# Side-chain recognition between a minibinder and a JAB1/MPN/MOV34 domain

The target was a JAB1/MPN/MOV34 metalloenzyme domain-containing protein from Halobacillus, possibly one domain of it: MEWVEVRIAQQLYQQMVDHGYTSLPNEACGMASGKDGQIEQVWPLVNERPSPHRFFVSKSIVFSTLEAIEQSGQQVLAIYHTHPGTAPVPSSYDLQSHPDTKVKMLIISYKFTPPHSACYSVLSGRYVKHPFHIGDR

The starting design was a helical minibinder of 75 residues: MEEIELTDEQIEEIVEVLEEAVRRLRSPDTALSVVAMHAAQSGYPEQAQLIRSIIRRDYFERGISAEELRRRLRR

Predicted starting complex, target first:
Amino acid sequence: MEWVEVRIAQQLYQQMVDHGYTSLPNEACGMASGKDGQIEQVWPLVNERPSPHRFFVSKSIVFSTLEAIEQSGQQVLAIYHTHPGTAPVPSSYDLQSHPDTKVKMLIISYKFTPPHSACYSVLSGRYVKHPFHIGDR
Amino acid sequence: MEEIELTDEQIEEIVEVLEEAVRRLRSPDTALSVVAMHAAQSGYPEQAQLIRSIIRRDYFERGISAEELRRRLRR
């Protein structure tokens, strides 16, 4: 099912938002894992080359995070990152660096107060907005 | 214009990352994600989509050897 809605509880979504706030003016990034479109855990990562326009996570950290997700019986549902000052729309760098067509791209933009977010499916260097729901449950 | 070819050093790094990912992770999709992120972050983001495509189709789906993968990445 290519178009399974991505869902996240408000408390978990707020964890992503807070991570982005503490990283300003630089991009933050992380992973979201779960099952069947339901995000159940957020994995904030340290941007190892701080920048307002890009993020970098070492190979070692990526490996250990993905191992932990697999050991928890979950799958990576999305990779999130933040845009400190631009709209929540993928850059050309974001599209080129996105690793997998099954994993969604979540972008949280701080151009607005409160932040705006969007979720995308990325395929062959193009993107399409993907259904995304933030709810209490 | 044609794509910029990878150096031998870049190809070796990609294959080493791939082999480590396959050894440590259970899912080919997850291993591919590691390799694609490495390529983009290592200064050849324009080639990352092509590299991901070759590895998914040829290495994981068709089962070519790492040696054959090196030859295909030279293109």

The site combined a target helix bearing V62, F63, L66, E67 and E70 with loops containing F56, V57, P99, D100 and K102. The binder's first helix lay against F63, its second ran past L66 and P99 toward F56, and its third approached the region around Q96 and D100.

All structures and outcomes were computed, and none was measured experimentally. Each mutant was made from the reference, the best design up to that point.

## E46D and Q49F

Next to the starting design, the E46D/Q49F mutant was predicted to bind equally well. In the binder's third helix, D46 lost a marginal contact with target Q96, while F49 traded a hydrogen bond to the target's L95 backbone for a wider contact over S124 and G125. Binder D29 and S33 also lost polar interactions. Gains and losses may have cancelled, and neither change was kept.

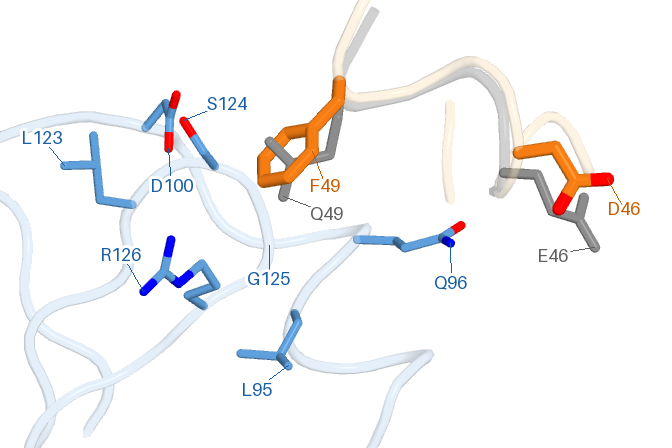
Q49F and E46D near target L95, Q96 and S124, with old side chains gray, new ones orange and target residues blue. Dashes in these pictures mark polar contacts in a single prediction; the discussion ignores those that don't recur across predictions.

## R24W and R52M

Were the binder to take on R24W and R52M, the predicted result would be a loss of binding. R24, in the first helix, had rested against target F63 and formed a salt bridge with E67. R52, in the third, had hydrogen-bonded to the target backbone at H98 and P99. Neither replacement could reproduce that chemistry, but the mutant could not be placed reliably, so the cause remained uncertain.

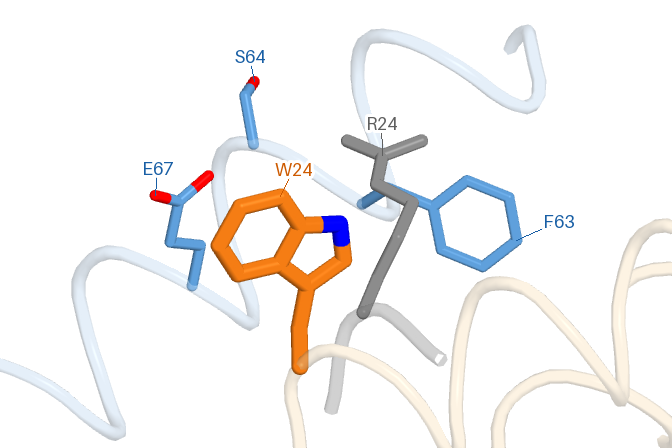
R24W beside target F63, S64 and E67.

## S33L

With S33L, the binder appeared in the model to bind far more tightly. This second-helix serine had touched target P99 and hydrogen-bonded to D100. Leucine gave up the bond but reached L66 and V76 as well as P99, while binder T30 gained a hydrogen bond to E70. Covering nonpolar surface was probably worth more than a polar bond that water could also supply. The mutant became the reference.

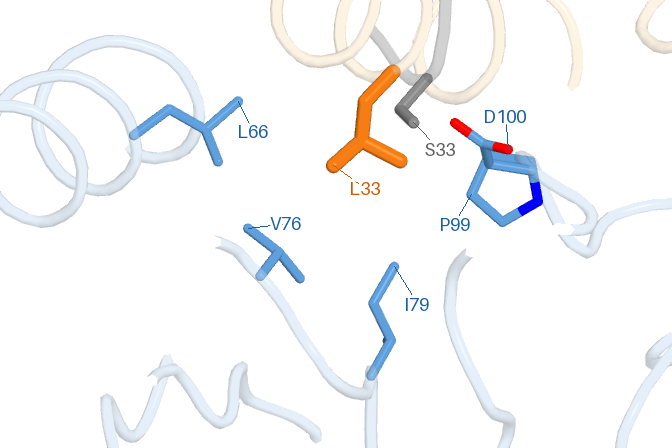
S33L among target L66, V76, I79, P99 and D100.

## A36L and M37W

Compared with this reference, the A36L/M37W mutant was predicted to bind better. Along the second helix, L36 extended alanine's contact with target P99 to D100. W37 retained methionine's partners, M31, V62 and P99, and added L45, V57 and I79. The broad indole ring seemed to fill a hydrophobic pocket more completely, although the two contributions could not be separated. Both changes were carried forward.

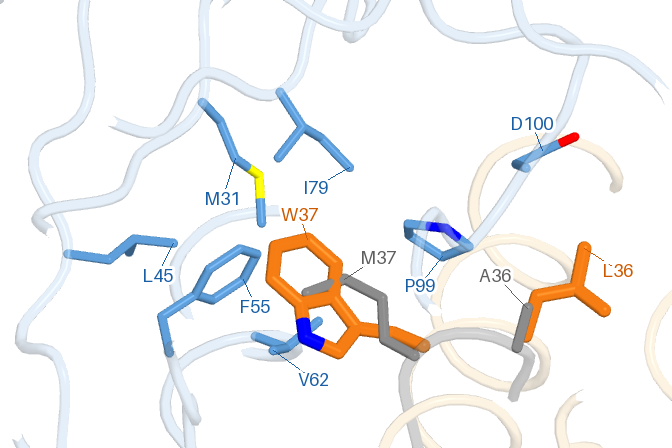
M37W and A36L with target M31, L45, V62, I79, P99 and D100.

## R24H

Introducing R24H was expected to weaken binding. Histidine still touched target F63 but, being shorter and mostly uncharged, made no salt bridge with E67. Binder R26 and T30 also lost hydrogen bonds to E70. This suggested that arginine secured the whole edge of the interface, in keeping with the earlier mutant containing R24W.

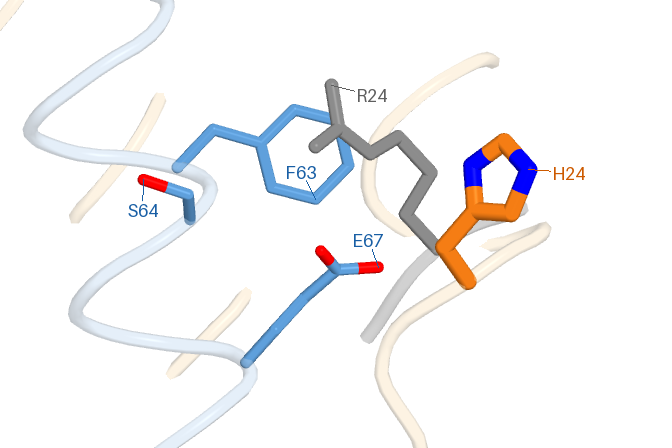
R24H beside target F63, S64 and E67.

## R26P and V34A

With R26P and V34A, the binder appeared to bind just as tightly in the prediction. Proline, which has no backbone NH, lost the loop arginine's hydrogen bonds to target E70. In the second helix, A34 preserved valine's contact with F63. Binder V17 and A40 gained contacts while L25 and L33 lost some, and the reference stood.

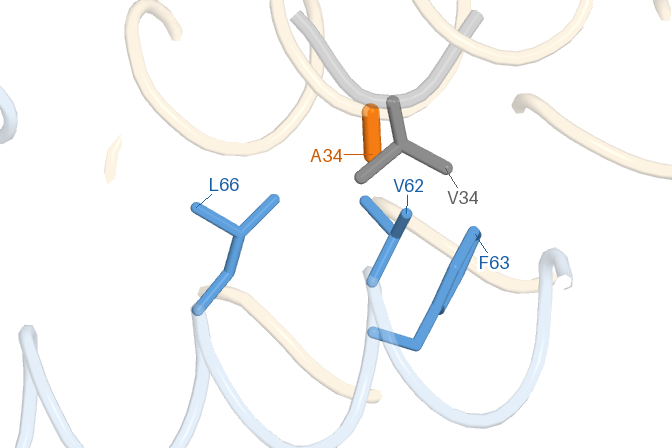
V34A facing target V62, F63 and L66.

## R26K

Set against the reference, the R26K mutant was predicted to bind equally well. Lysine still lay against target E70 and hydrogen-bonded to it through the binder's main chain. Arginine's additional bond to the E70 backbone thus seemed dispensable. The change was not kept.

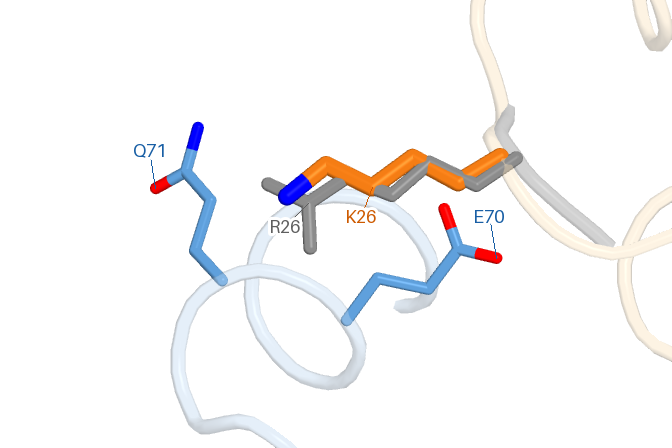
R26K near target E70 and Q71.

## V34A and P45A

Were the binder to adopt V34A and P45A, the computed result would be an improvement in binding. A34 again touched target F63, while A45, in the third helix, had less contact with Q96 than proline had. Binder V17 reached F63 and A40 reached P99, but both contacts had also appeared with R26P/V34A, so they did not explain the gain. Neither change was tested alone, and both entered the reference.

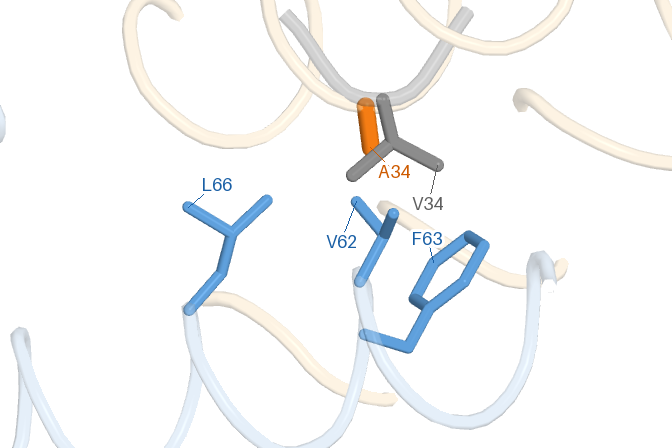
V34A beside target V62, F63 and L66.

## Q41L

With Q41L, the binder appeared in the model to bind less tightly. This second-helix glutamine had both leaned on target F56 and hydrogen-bonded to the V57 backbone. Leucine preserved only the F56 contact, probably leaving a backbone polar group without its partner.

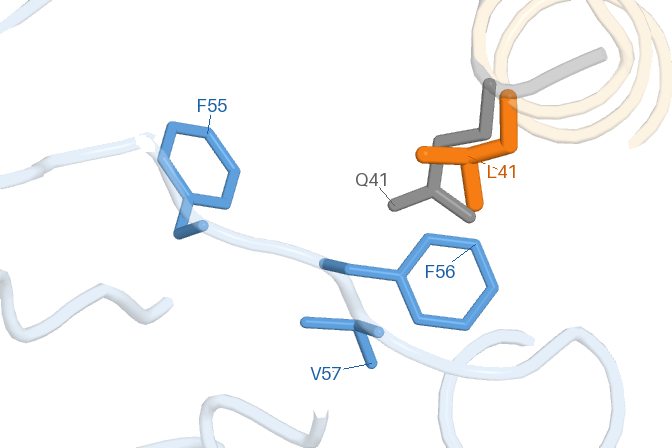
Q41L next to target F55, F56 and V57.

## T30A and Q47K

Beside the reference, the T30A/Q47K mutant was predicted to bind about equally well. A30, in the second helix, lost threonine's hydrogen bond to target E70 and only grazed L66 and E70. Third-helix position 47 made no lasting contact with either side chain. The threonine's bond apparently contributed little, and neither change was retained.

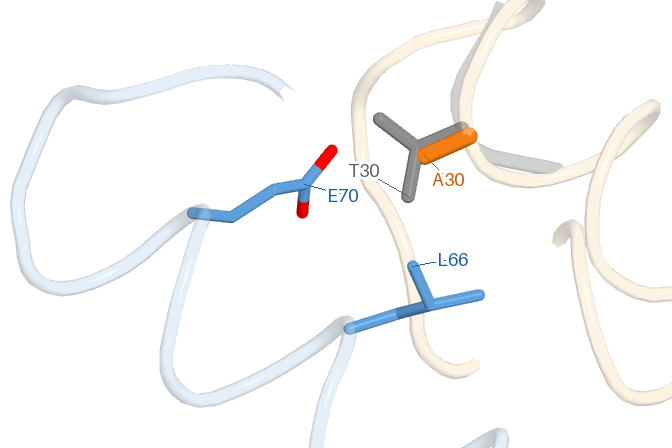
T30A near target L66 and E70.

## R26P and I54L

Adding R26P and I54L was expected to leave binding unchanged. Proline again removed the main-chain hydrogen bond to target E70, while third-helix position 54 stayed clear of the target. This second neutral result with P26 suggested that the bond was not essential. The reference stood.

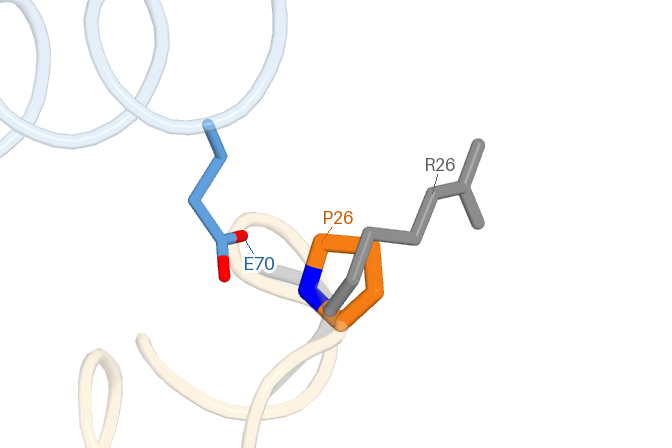
R26P beside target E70.

## W37I and Q41I

With W37I and Q41I, the binder was modelled as binding less tightly. I37 touched target V62 and P99 but no longer reached M31, L45, V57 or I79. I41 contacted F56 and V57 without glutamine's hydrogen bond, the same bond lost with Q41L. Either the emptier pocket or the missing bond could have been responsible.

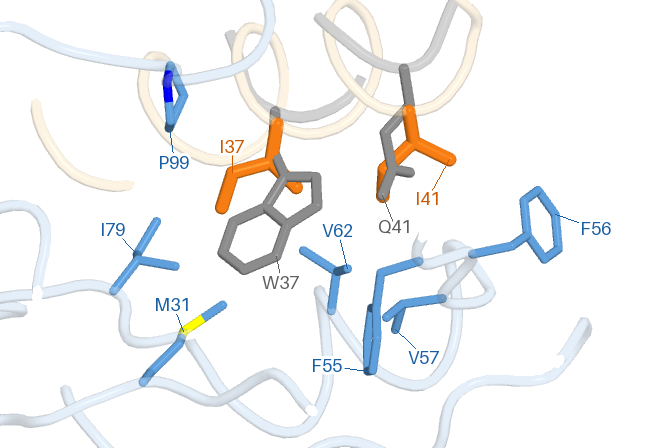
W37I and Q41I with target M31, F56, V57, V62, I79 and P99.

## I4L

Next to the reference, the I4L mutant was predicted to bind equally well. Neither isomer engaged the target from this loop near the binder's N-terminus, and the change was not kept.

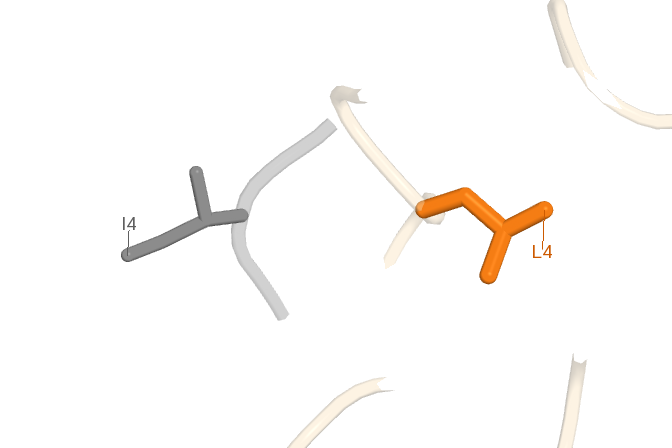
I4L with the old binder laid onto the new pose and no target residue close enough to be drawn.

## L33I

Were the binder to take on L33I, the predicted result would be no change in binding. Isoleucine kept leucine's contacts with target V76 and V103 and exchanged P99 for L66. Nonpolar bulk seemed to matter more here than the position of the branch. Leucine remained in the reference.

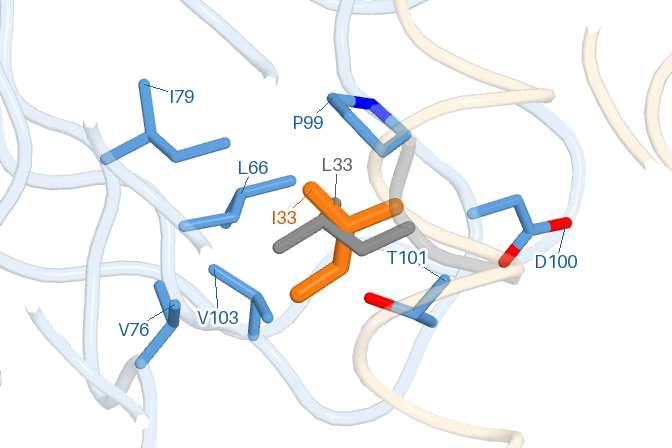
L33I among target L66, V76, P99 and V103.

## T30S

With T30S, the binder appeared in the model to bind just as tightly. Serine retained the hydrogen bond to target E70 but lost threonine's close fit against L66 and E70. As with T30A/Q47K, a smaller residue was tolerated, and the reference stood.

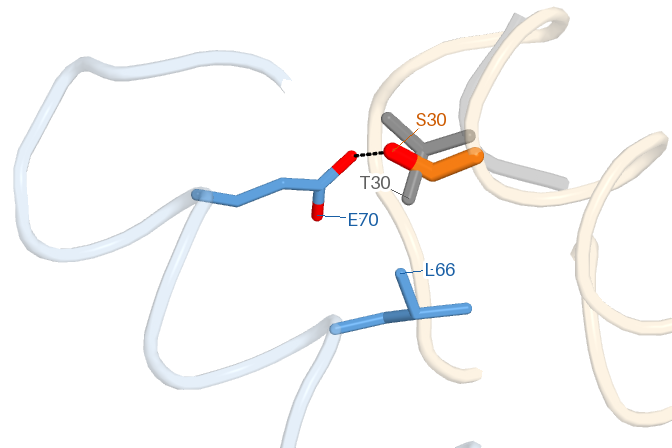
T30S near target L66 and E70.

## L33S and W37M

Relative to the reference, the L33S/W37M mutant was predicted to bind far worse. Both positions had returned to their starting residues. S33 made no persistent contact, abandoning target V76, P99 and V103, while M37 stayed in the pocket but fell short of L45 and V57. The large effect of S33L alone suggested that losing leucine accounted for much of the decline.

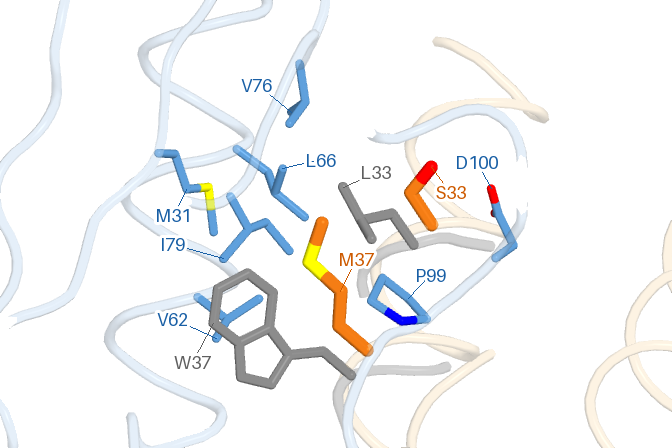
W37M and L33S with target M31, V62, V76, I79 and P99.

## The final design

The best design carried S33L, V34A, A36L, M37W and P45A. Its interface was modelled with confidence, and it was predicted to bind far better than the starting design.

Its sequence was: MEEIELTDEQIEEIVEVLEEAVRRLRSPDTALLAVLWHAAQSGYAEQAQLIRSIIRRDYFERGISAEELRRRLRR

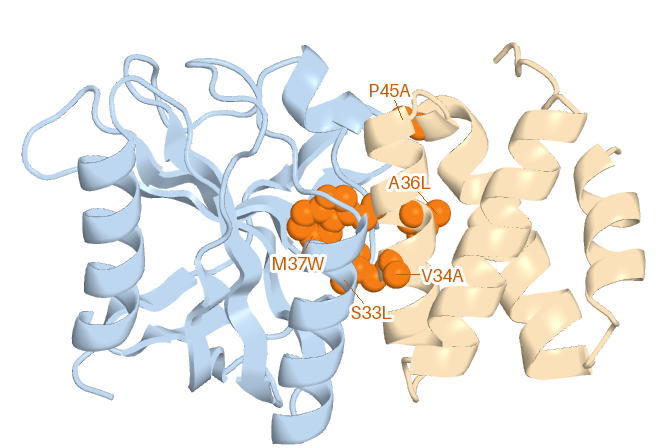
The whole final complex, with the target pale blue, the binder pale orange and the side chains that differ from the start shown as orange spheres.

## What the target asked of a binder

The predictions favored a hydrophobic core on the binder's second helix. The clearest evidence was for leucine or isoleucine at position 33, against target V76 and its neighbors. Tryptophan suited position 37, in the pocket lined by target M31, L45, V57, V62, I79 and P99, though it was always changed alongside another residue. L36, and the pair A34 and A45, likewise had support only in combination.

On either side of this core, the predictions favored two polar binder residues: R24, which lay on target F63 and paired with E67, and Q41, which hydrogen-bonded to the target's V57 backbone. Binder positions 26 and 30 were tolerant despite their hydrogen bonds to E70, as were the noncontacting positions 4, 47 and 54.

The choices to avoid, according to the predictions, were serine at binder position 33, loss of the long, positively charged side chain at 24, a purely nonpolar residue at 41 and, less certainly, a smaller side chain at 37.